# Design review: a minibinder against FliW

The target is the flagellar assembly factor FliW from Paenibacillus.

Target sequence: MLTQFNNMQISFQGNILGFEDLDIFQLESINDTPFAYLNSIENPEISFLTTTPFHWYKEYTLTLDQQAKRKLELEREEDVLVLNIVTLKEDLELSTINLLAPLLINIKHQSGIQYVFHEQTLYRTNHPLMKNTNKESQGD

Starting binder sequence: PSRVLREFINELKRLNPKAADAFVRFIPGGIPIAEAMEKAGISPEELIETLKEGLKKFKNDKEIKALVLYVIIYLYNQ

Here is the predicted structure of the unmutated complex.
Amino acid sequence: MLTQFNNMQISFQGNILGFEDLDIFQLESINDTPFAYLNSIENPEISFLTTTPFHWYKEYTLTLDQQAKRKLELEREEDVLVLNIVTLKEDLELSTINLLAPLLINIKHQSGIQYVFHEQTLYRTNHPLMKNTNKESQGD
Amino acid sequence: PSRVLREFINELKRLNPKAADAFVRFIPGGIPIAEAMEKAGISPEELIETLKEGLKKFKNDKEIKALVLYVIIYLYNQ
Repeated sequence: MLTQFNNMQISFQGNILGFEDLDIFQLESINDTPFAYLNSIENPEISFLTTTPFHWYKEYTLTLDQQAKRKLELEREEDVLVLNIVTLKEDLELSTINLLAPLLINIKHQSGIQYVFHEQTLYRTNHPLMKNTNKESQGD
Repeated sequence: PSRVLREFINELKRLNPKAADAFVRFIPGGIPIAEAMEKAGISPEELIETLKEGLKKFKNDKEIKALVLYVIIYLYNQ
């Protein structure tokens, strides 16, 4: 549930890969869903659809190294919000989530970075959102 | 609700009134989608088909696409 963070402005200071010229994003929650847009204040044409990964992937684990903790000025783990960018496809069932490079947001300081997992992870930038594409005939 | 959301709901009403009912109970009604479908008397498969058909006229709208994606993922992953 992301409604509690609706309209929060977050300073990324160019730490979103490929968008180093953008700093401030505003979070726009989508009703009571685990989805939100991060909308650039500086360039209104730039928005990222994001979701909370732990809602969908109970086994998704994130252990922050000390460099990430220092960059975020993170005092307690409960102060971090994790959002993963979703890539919408024309066929929505083919949409993907970037599990390799989550956005980490310090909700106390309203600052964020895009964190890339180190080597030796099976997480991908294009993980399918629909589990049934790789499952047997019956879903969960 | 936004103007585009109202237009989408009207398109769903034209295609399948039960799908529109389930959708409105979920968005912005806040009722879990499984309960909304039960109250509307619609199956998951029928709801998905109607949402995809309705989306054809709204392919460039970020809000509508995200709402439809949410419903479809939730139903597929159950």

Every structure and binding outcome described here is a computational prediction, not a measurement.

## 1. Pro28 to Thr, Ile72 to Lys and Ile73 to Tyr

For Pro28 to Thr, Ile72 to Lys and Ile73 to Tyr in the binder, the predicted verdict is a loss. In the parent sequence, both isoleucines lie on helix 5 and cover target Met130, with Ile73 also meeting target Trp56 and Leu129. Lys72 instead forms a salt bridge with target Glu93, while binder Lys52 and Lys59 lose their bridges. Tyr73 gains a hydrogen bond to the backbone of target His55 but leaves Leu129, and Thr28, in a loop, only grazes target Asn31.

Poorer coverage of a hydrophobic patch may be responsible, though no single replacement can be blamed. The starting design remains the parent sequence.

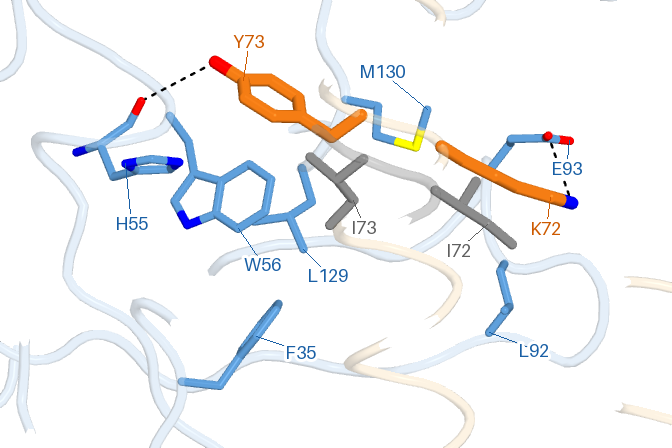
Ile73 to Tyr and Ile72 to Lys, with old side chains in gray, new ones in orange and target residues, including Trp56, Glu93 and Met130, in blue. Dashes in these pictures mark polar contacts in a single prediction; some don't hold up in repeat predictions, and the text doesn't count them.

## 2. Lys62 to Ile

With Lys62 to Ile, predicted binding comes out weaker than for the parent sequence. Lys62, at the start of helix 5, lies against target Tyr37, bonds to it through the binder backbone and also hydrogen-bonds to target Ser47. The variant cannot be placed reliably on FliW, so its contacts are unknown. A short, branched side chain probably lacks the reach and polar tip this site favors, and Lys62 stays.

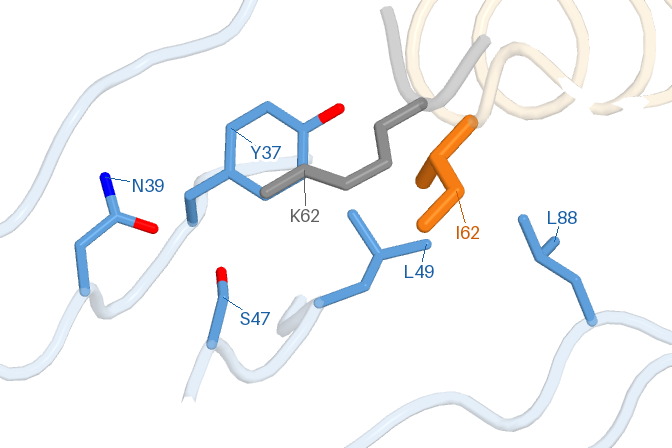
Lys62 to Ile beside target Tyr37, Asn39 and Ser47.

## 3. Tyr70 to Phe

Tyr70 to Phe appears to impair modelled binding. Either ring on helix 5 rests against target Thr33, Pro34, Phe35 and Trp56, and the only contact lost is a salt bridge elsewhere, from binder Lys59 to target Glu90. The hydroxyl may suit the polar edge of this site, but the local contacts do not explain the result. Tyr70 is retained.

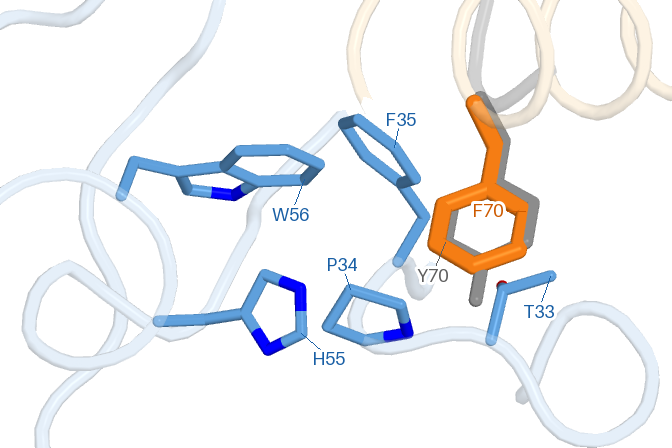
Tyr70 to Phe among target Thr33, Pro34, Phe35 and Trp56.

## 4. Phe26 to Tyr and Lys62 to Phe

The variant with Phe26 to Tyr and Lys62 to Phe is predicted to bind far more loosely than the parent sequence. No dependable complex emerges. Phe26, on helix 2, has no stable target contact to lose, whereas phenylalanine at 62 cannot supply lysine's side-chain hydrogen bonds. This fits variant 2, although an effect of Tyr26 on the binder's fold remains possible. Neither replacement is kept.

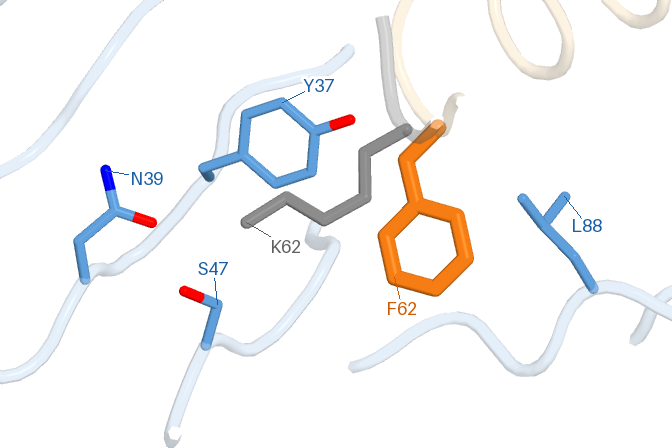
Lys62 to Phe near target Tyr37, Asn39 and Ser47.

## 5. Lys59 to Arg and Leu69 to Ile

Modelling suggests that Lys59 to Arg with Leu69 to Ile greatly hinders recognition of FliW. In the parent sequence, loop residue Lys59 pairs with target Glu90, and Leu69 on helix 5 nestles among target Phe35, Leu88 and Leu92. The variant's binding geometry is uncertain.

Both replacements preserve chemical class, so shape may be the problem: isoleucine branches closer to the backbone and favors helices less, while arginine has a bulkier tip. Their effects cannot be separated, and both are dropped.

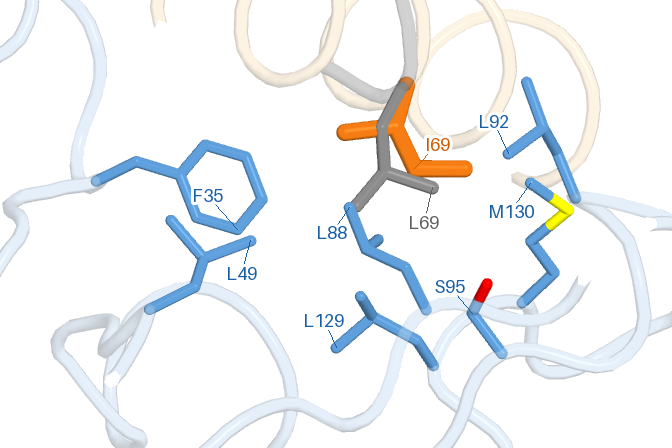
Leu69 to Ile among target Phe35, Leu88 and Leu92.

## 6. Leu67 to Lys

The binder bearing Leu67 to Lys far outperforms the parent sequence in the predictions. On helix 5, Leu67 contacts target Ile30, and Lys67 keeps that contact while reaching target Thr33. Binder Lys62 gains a hydrogen bond to target Asn39, although Lys59 loses target Glu90 and Val68 loses target Leu92.

Lysine plausibly suits this target loop because its carbon chain preserves nonpolar contact while its charged end tolerates water, in a region that includes the acidic target Asp32. This variant becomes the parent sequence.

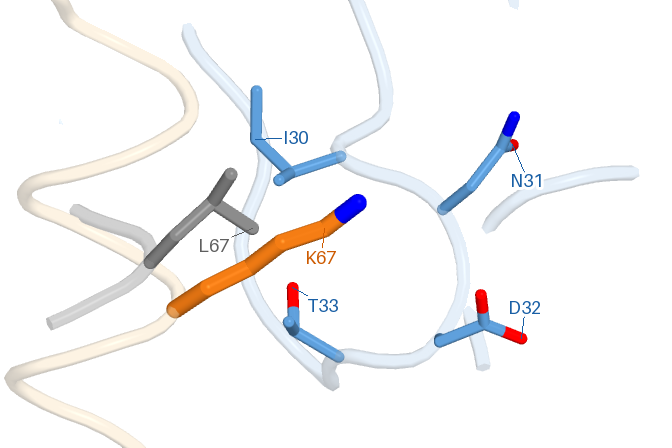
Leu67 to Lys beside target Ile30, Asn31, Asp32 and Thr33.

## 7. Lys65 to Thr and Ile73 to Ala

For Lys65 to Thr with Ile73 to Ala, both on helix 5, the computed verdict is a gain. Lys65 leans on target Leu88, whereas Thr65 only brushes it and target Tyr37. Ala73 keeps isoleucine's target partners, Trp56, Leu129 and Met130. Binder Tyr74 loses its hydrogen bond to target His55 and its close fit with Trp56, and binder Asn77 stops resting on target Lys131.

A small, helix-favoring alanine may let the helix seat more comfortably, but neither replacement is tested alone. Both enter the parent sequence.

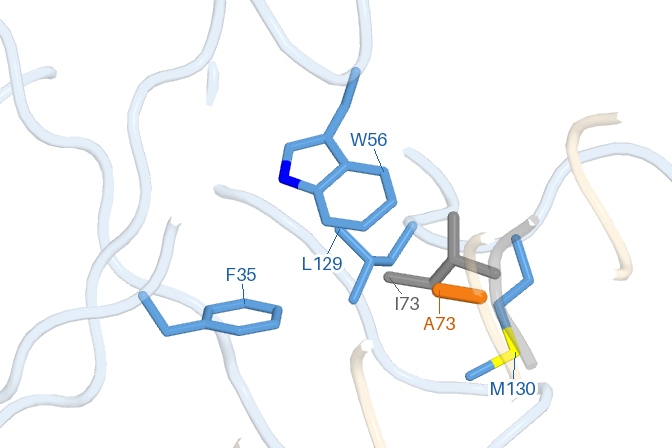
Ile73 to Ala facing target Trp56, Leu129 and Met130.

## 8. Ile31 to Glu

With Ile31 to Glu, predicted binding is about equal to that of the parent sequence. Neither side chain at this binder loop position engages FliW consistently, which probably explains why the added charge matters little. The replacement is not carried forward.

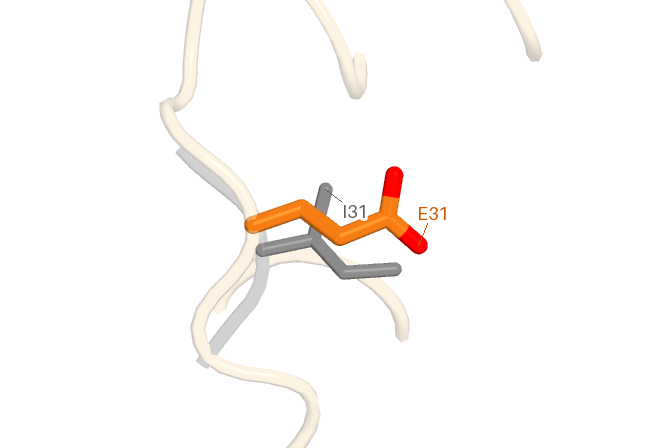
Ile31 to Glu, with no target residue close enough to draw.

## 9. Ile31 to Glu and Leu75 to Ile

Ile31 to Glu with Leu75 to Ile appears to have no clear effect on modelled binding. Position 75 lies on helix 5 but, like position 31, makes no lasting target contact before or after. Binder Ala73 loses touch with target Leu129 at no evident cost. The parent sequence stands.

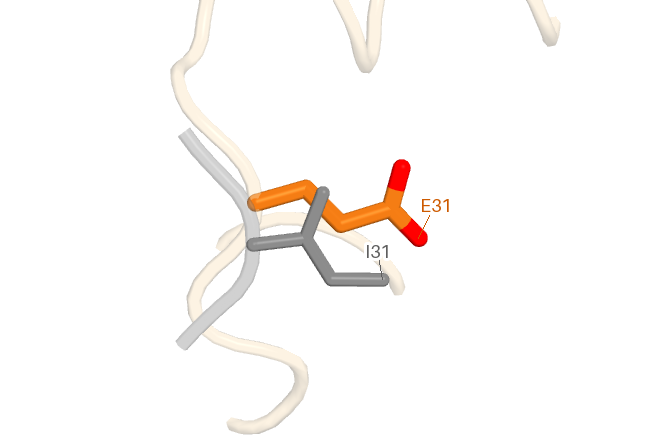
Ile31 to Glu, with no target residue in drawing range.

## 10. Asp61 to Ser and Leu75 to Ile

The variant with Asp61 to Ser and Leu75 to Ile is expected to bind on par with the parent sequence. Position 61 sits in the loop before helix 5, and neither replaced position holds a target contact in either form. Binder Ala73 again parts from target Leu129. The pair is not adopted.

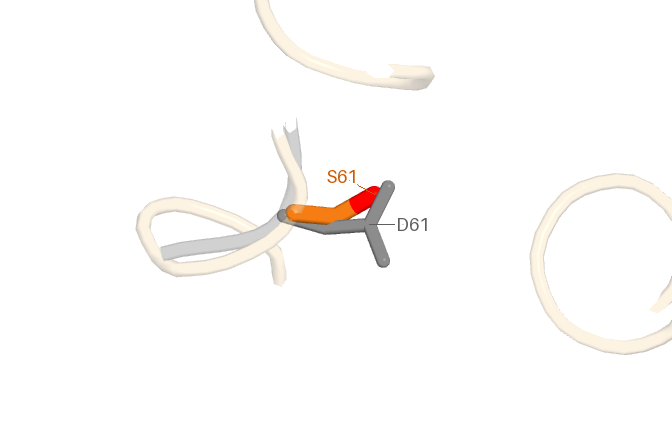
Asp61 to Ser, with no target residue near enough to show.

## 11. Leu5 to Ala and Arg6 to Lys

Modelling suggests that Leu5 to Ala with Arg6 to Lys leaves recognition essentially unaffected. These helix 1 positions stay out of the interface, old and new residues alike. Binder Lys67 loses its contact with target Thr33, hinting that this contact alone does not explain variant 6. The parent sequence is unchanged.

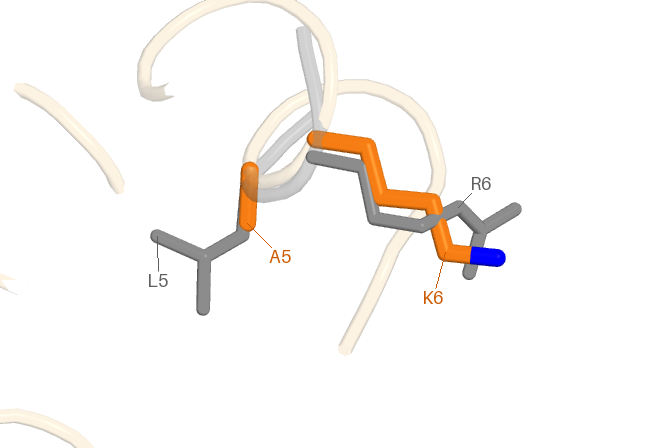
Leu5 to Ala and Arg6 to Lys, with no target residue close enough to appear.

## 12. Leu75 to Ile

The binder bearing only Leu75 to Ile performs like the parent sequence in the predictions. Neither isomer makes a persistent target contact, and the contact between binder Ala73 and target Leu129 lapses, as in variants 9 and 10. The replacement is tolerated but not taken up.

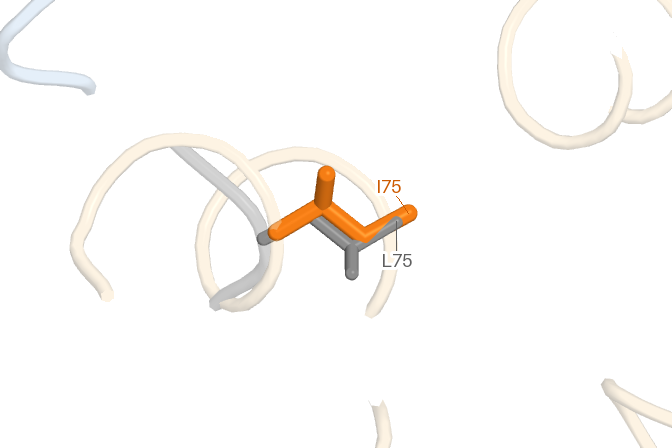
Leu75 to Ile, with no target residue within drawing distance.

## 13. Ile31 to Glu, Asp61 to Ser and Leu75 to Ile

For Ile31 to Glu, Asp61 to Ser and Leu75 to Ile together, the predicted verdict is neutral. None of these positions gains a target partner, and binder Lys67 slips from target Thr33. Combining these peripheral replacements reveals no added benefit, so the parent sequence stays.

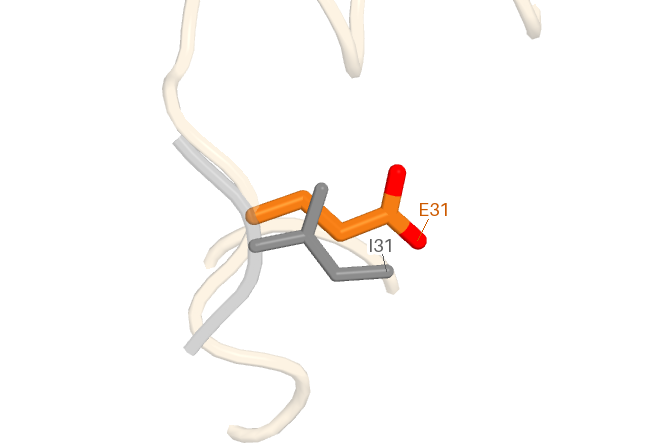
Ile31 to Glu, with no target residue near enough to include.

## 14. Asp61 to Ser, Tyr74 to Thr and Leu75 to Ile

With Asp61 to Ser, Tyr74 to Thr and Leu75 to Ile, computed binding comes out stronger than for the parent sequence. Variant 10 carries the same replacements at 61 and 75 without benefit, which points to Tyr74 to Thr, at least in this background.

Both tyrosine and threonine at this helix 5 position merely skim target Trp56, and the other two positions remain uninvolved, so contacts do not explain the gain. Removing a bulky, little-used ring may ease crowding. All three replacements join the parent sequence.

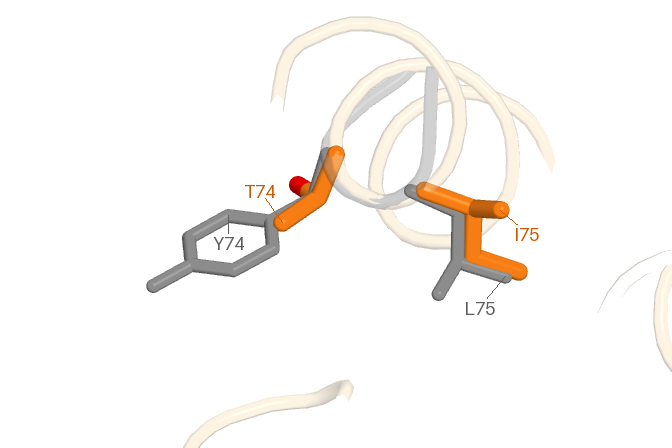
Tyr74 to Thr and Leu75 to Ile, with no target residue close enough to draw.

## 15. Tyr70 to Phe and Ala73 to Asn

Tyr70 to Phe with Ala73 to Asn appears to impair predicted binding. Phe70 keeps most of tyrosine's partners but loses target Asp32, and Asn73 keeps target Trp56 and Leu129 but loses Met130. Binder Ile72 also leaves Met130, and binder Tyr76 gives up hydrogen bonds to target Glu93 and Asn132. New contacts with target Leu88, Asp91 and Leu92 evidently do not compensate.

Phe70 is already unfavorable in variant 3, and a polar amide in a hydrophobic patch may add to the cost. Neither replacement is kept.

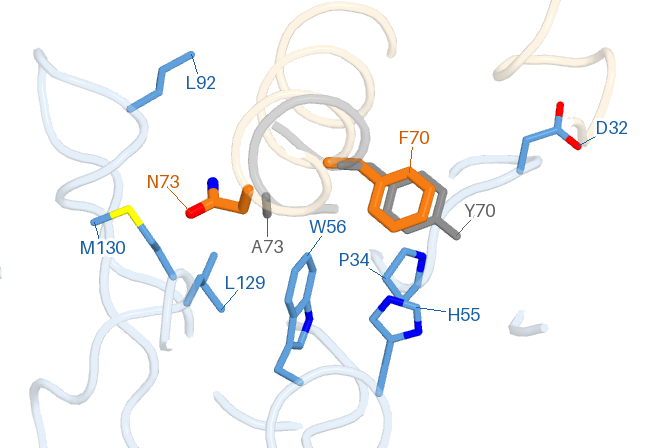
Tyr70 to Phe and Ala73 to Asn near target Asp32, Trp56, Leu129 and Met130.

## 16. Pro28 to Tyr

The Pro28 to Tyr variant is expected to bind about as tightly as the parent sequence. The loop proline has only glancing contact with target Asp32, and the larger tyrosine finds no regular partner, so little seems lost or gained. Pro28 remains.

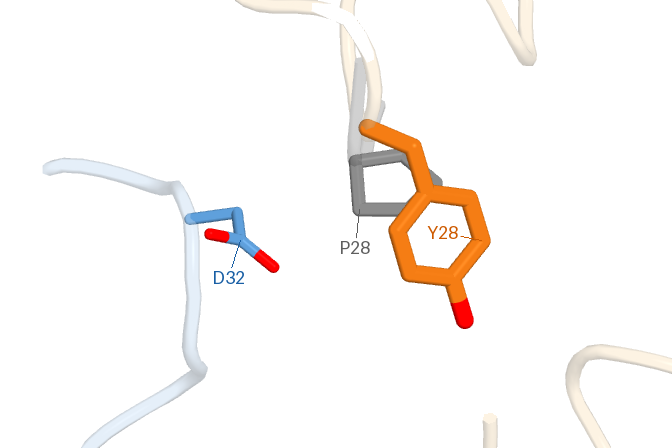
Pro28 to Tyr near target Asp32.

## 17. Ile48 to His, Lys62 to Leu and Lys67 to Tyr

Modelling suggests that Ile48 to His, Lys62 to Leu and Lys67 to Tyr together hinder recognition. His48, on helix 4, turns a marginal contact with target Glu93 into a hydrogen bond, while binder Tyr76 loses its own bond to that residue. Tyr67 keeps target Ile30 and Thr33 and adds a bond to the backbone of target Asn31. Leu62 retains target Tyr37 but forfeits lysine's salt bridge to target Glu28 and hydrogen bond to target Asn39.

Losing Lys62 is a plausible cause, consistent with variants 2 and 4, though it is not isolated here. The variant is set aside.

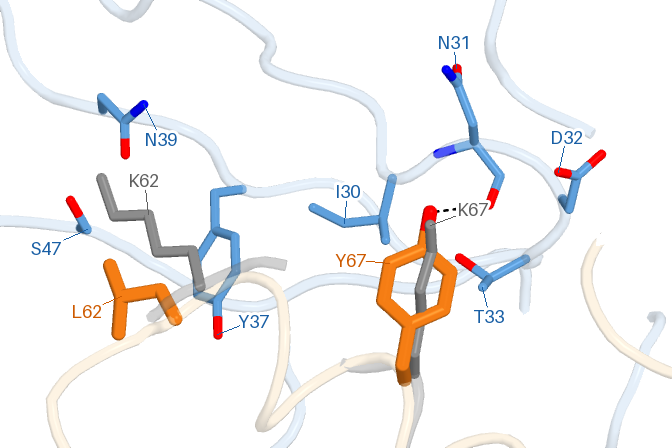
Lys62 to Leu and Lys67 to Tyr near target Ile30, Asn31, Thr33, Tyr37 and Asn39.

## The best design and what FliW favors

Variant 14 ranks best overall: PSRVLREFINELKRLNPKAADAFVRFIPGGIPIAEAMEKAGISPEELIETLKEGLKKFKNSKEITAKVLYVIATIYNQ

It carries Asp61 to Ser, Lys65 to Thr, Leu67 to Lys, Ile73 to Ala, Tyr74 to Thr and Leu75 to Ile. Its predicted binding is far better than that of the starting design, and its interface is modelled with confidence.

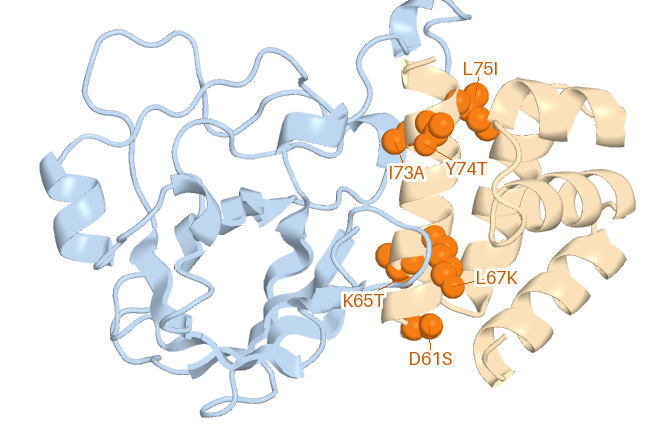
The whole final complex, with the target in pale blue, the binder in pale orange and side chains that differ from the start as orange spheres.

The predictions favor an interface carried by binder helix 5, with a largely nonpolar center. Leu69 meets target Phe35, Leu88 and Leu129, Ile72 covers target Met130, and a small Ala73 suffices against target Trp56, Leu129 and Met130. Tyr70, preferred with its hydroxyl, spans the target's Asp32 to Phe35 stretch, His55 and Trp56.

Around that center, they favor side chains that combine reach with a polar end. Lys62 engages target Glu28, Tyr37 and Asn39, and Lys67 lies along target Ile30 and Thr33. Tyr76 bonds to target Glu93, and Asn77 to the backbone of target Leu129 and Lys131. Outside the helix, binder Lys52 and Lys59 pair with target Glu93 and Glu90, respectively. Threonine is preferred to tyrosine at binder position 74, while the replacements tried at 5, 6, 31, 61 and 75 make little difference.

The predictions argue against a hydrophobic residue at binder position 62 and phenylalanine at 70. More tentatively, because the evidence comes from combined replacements, they also disfavor isoleucine at 69, lysine at 72, and tyrosine or asparagine at 73.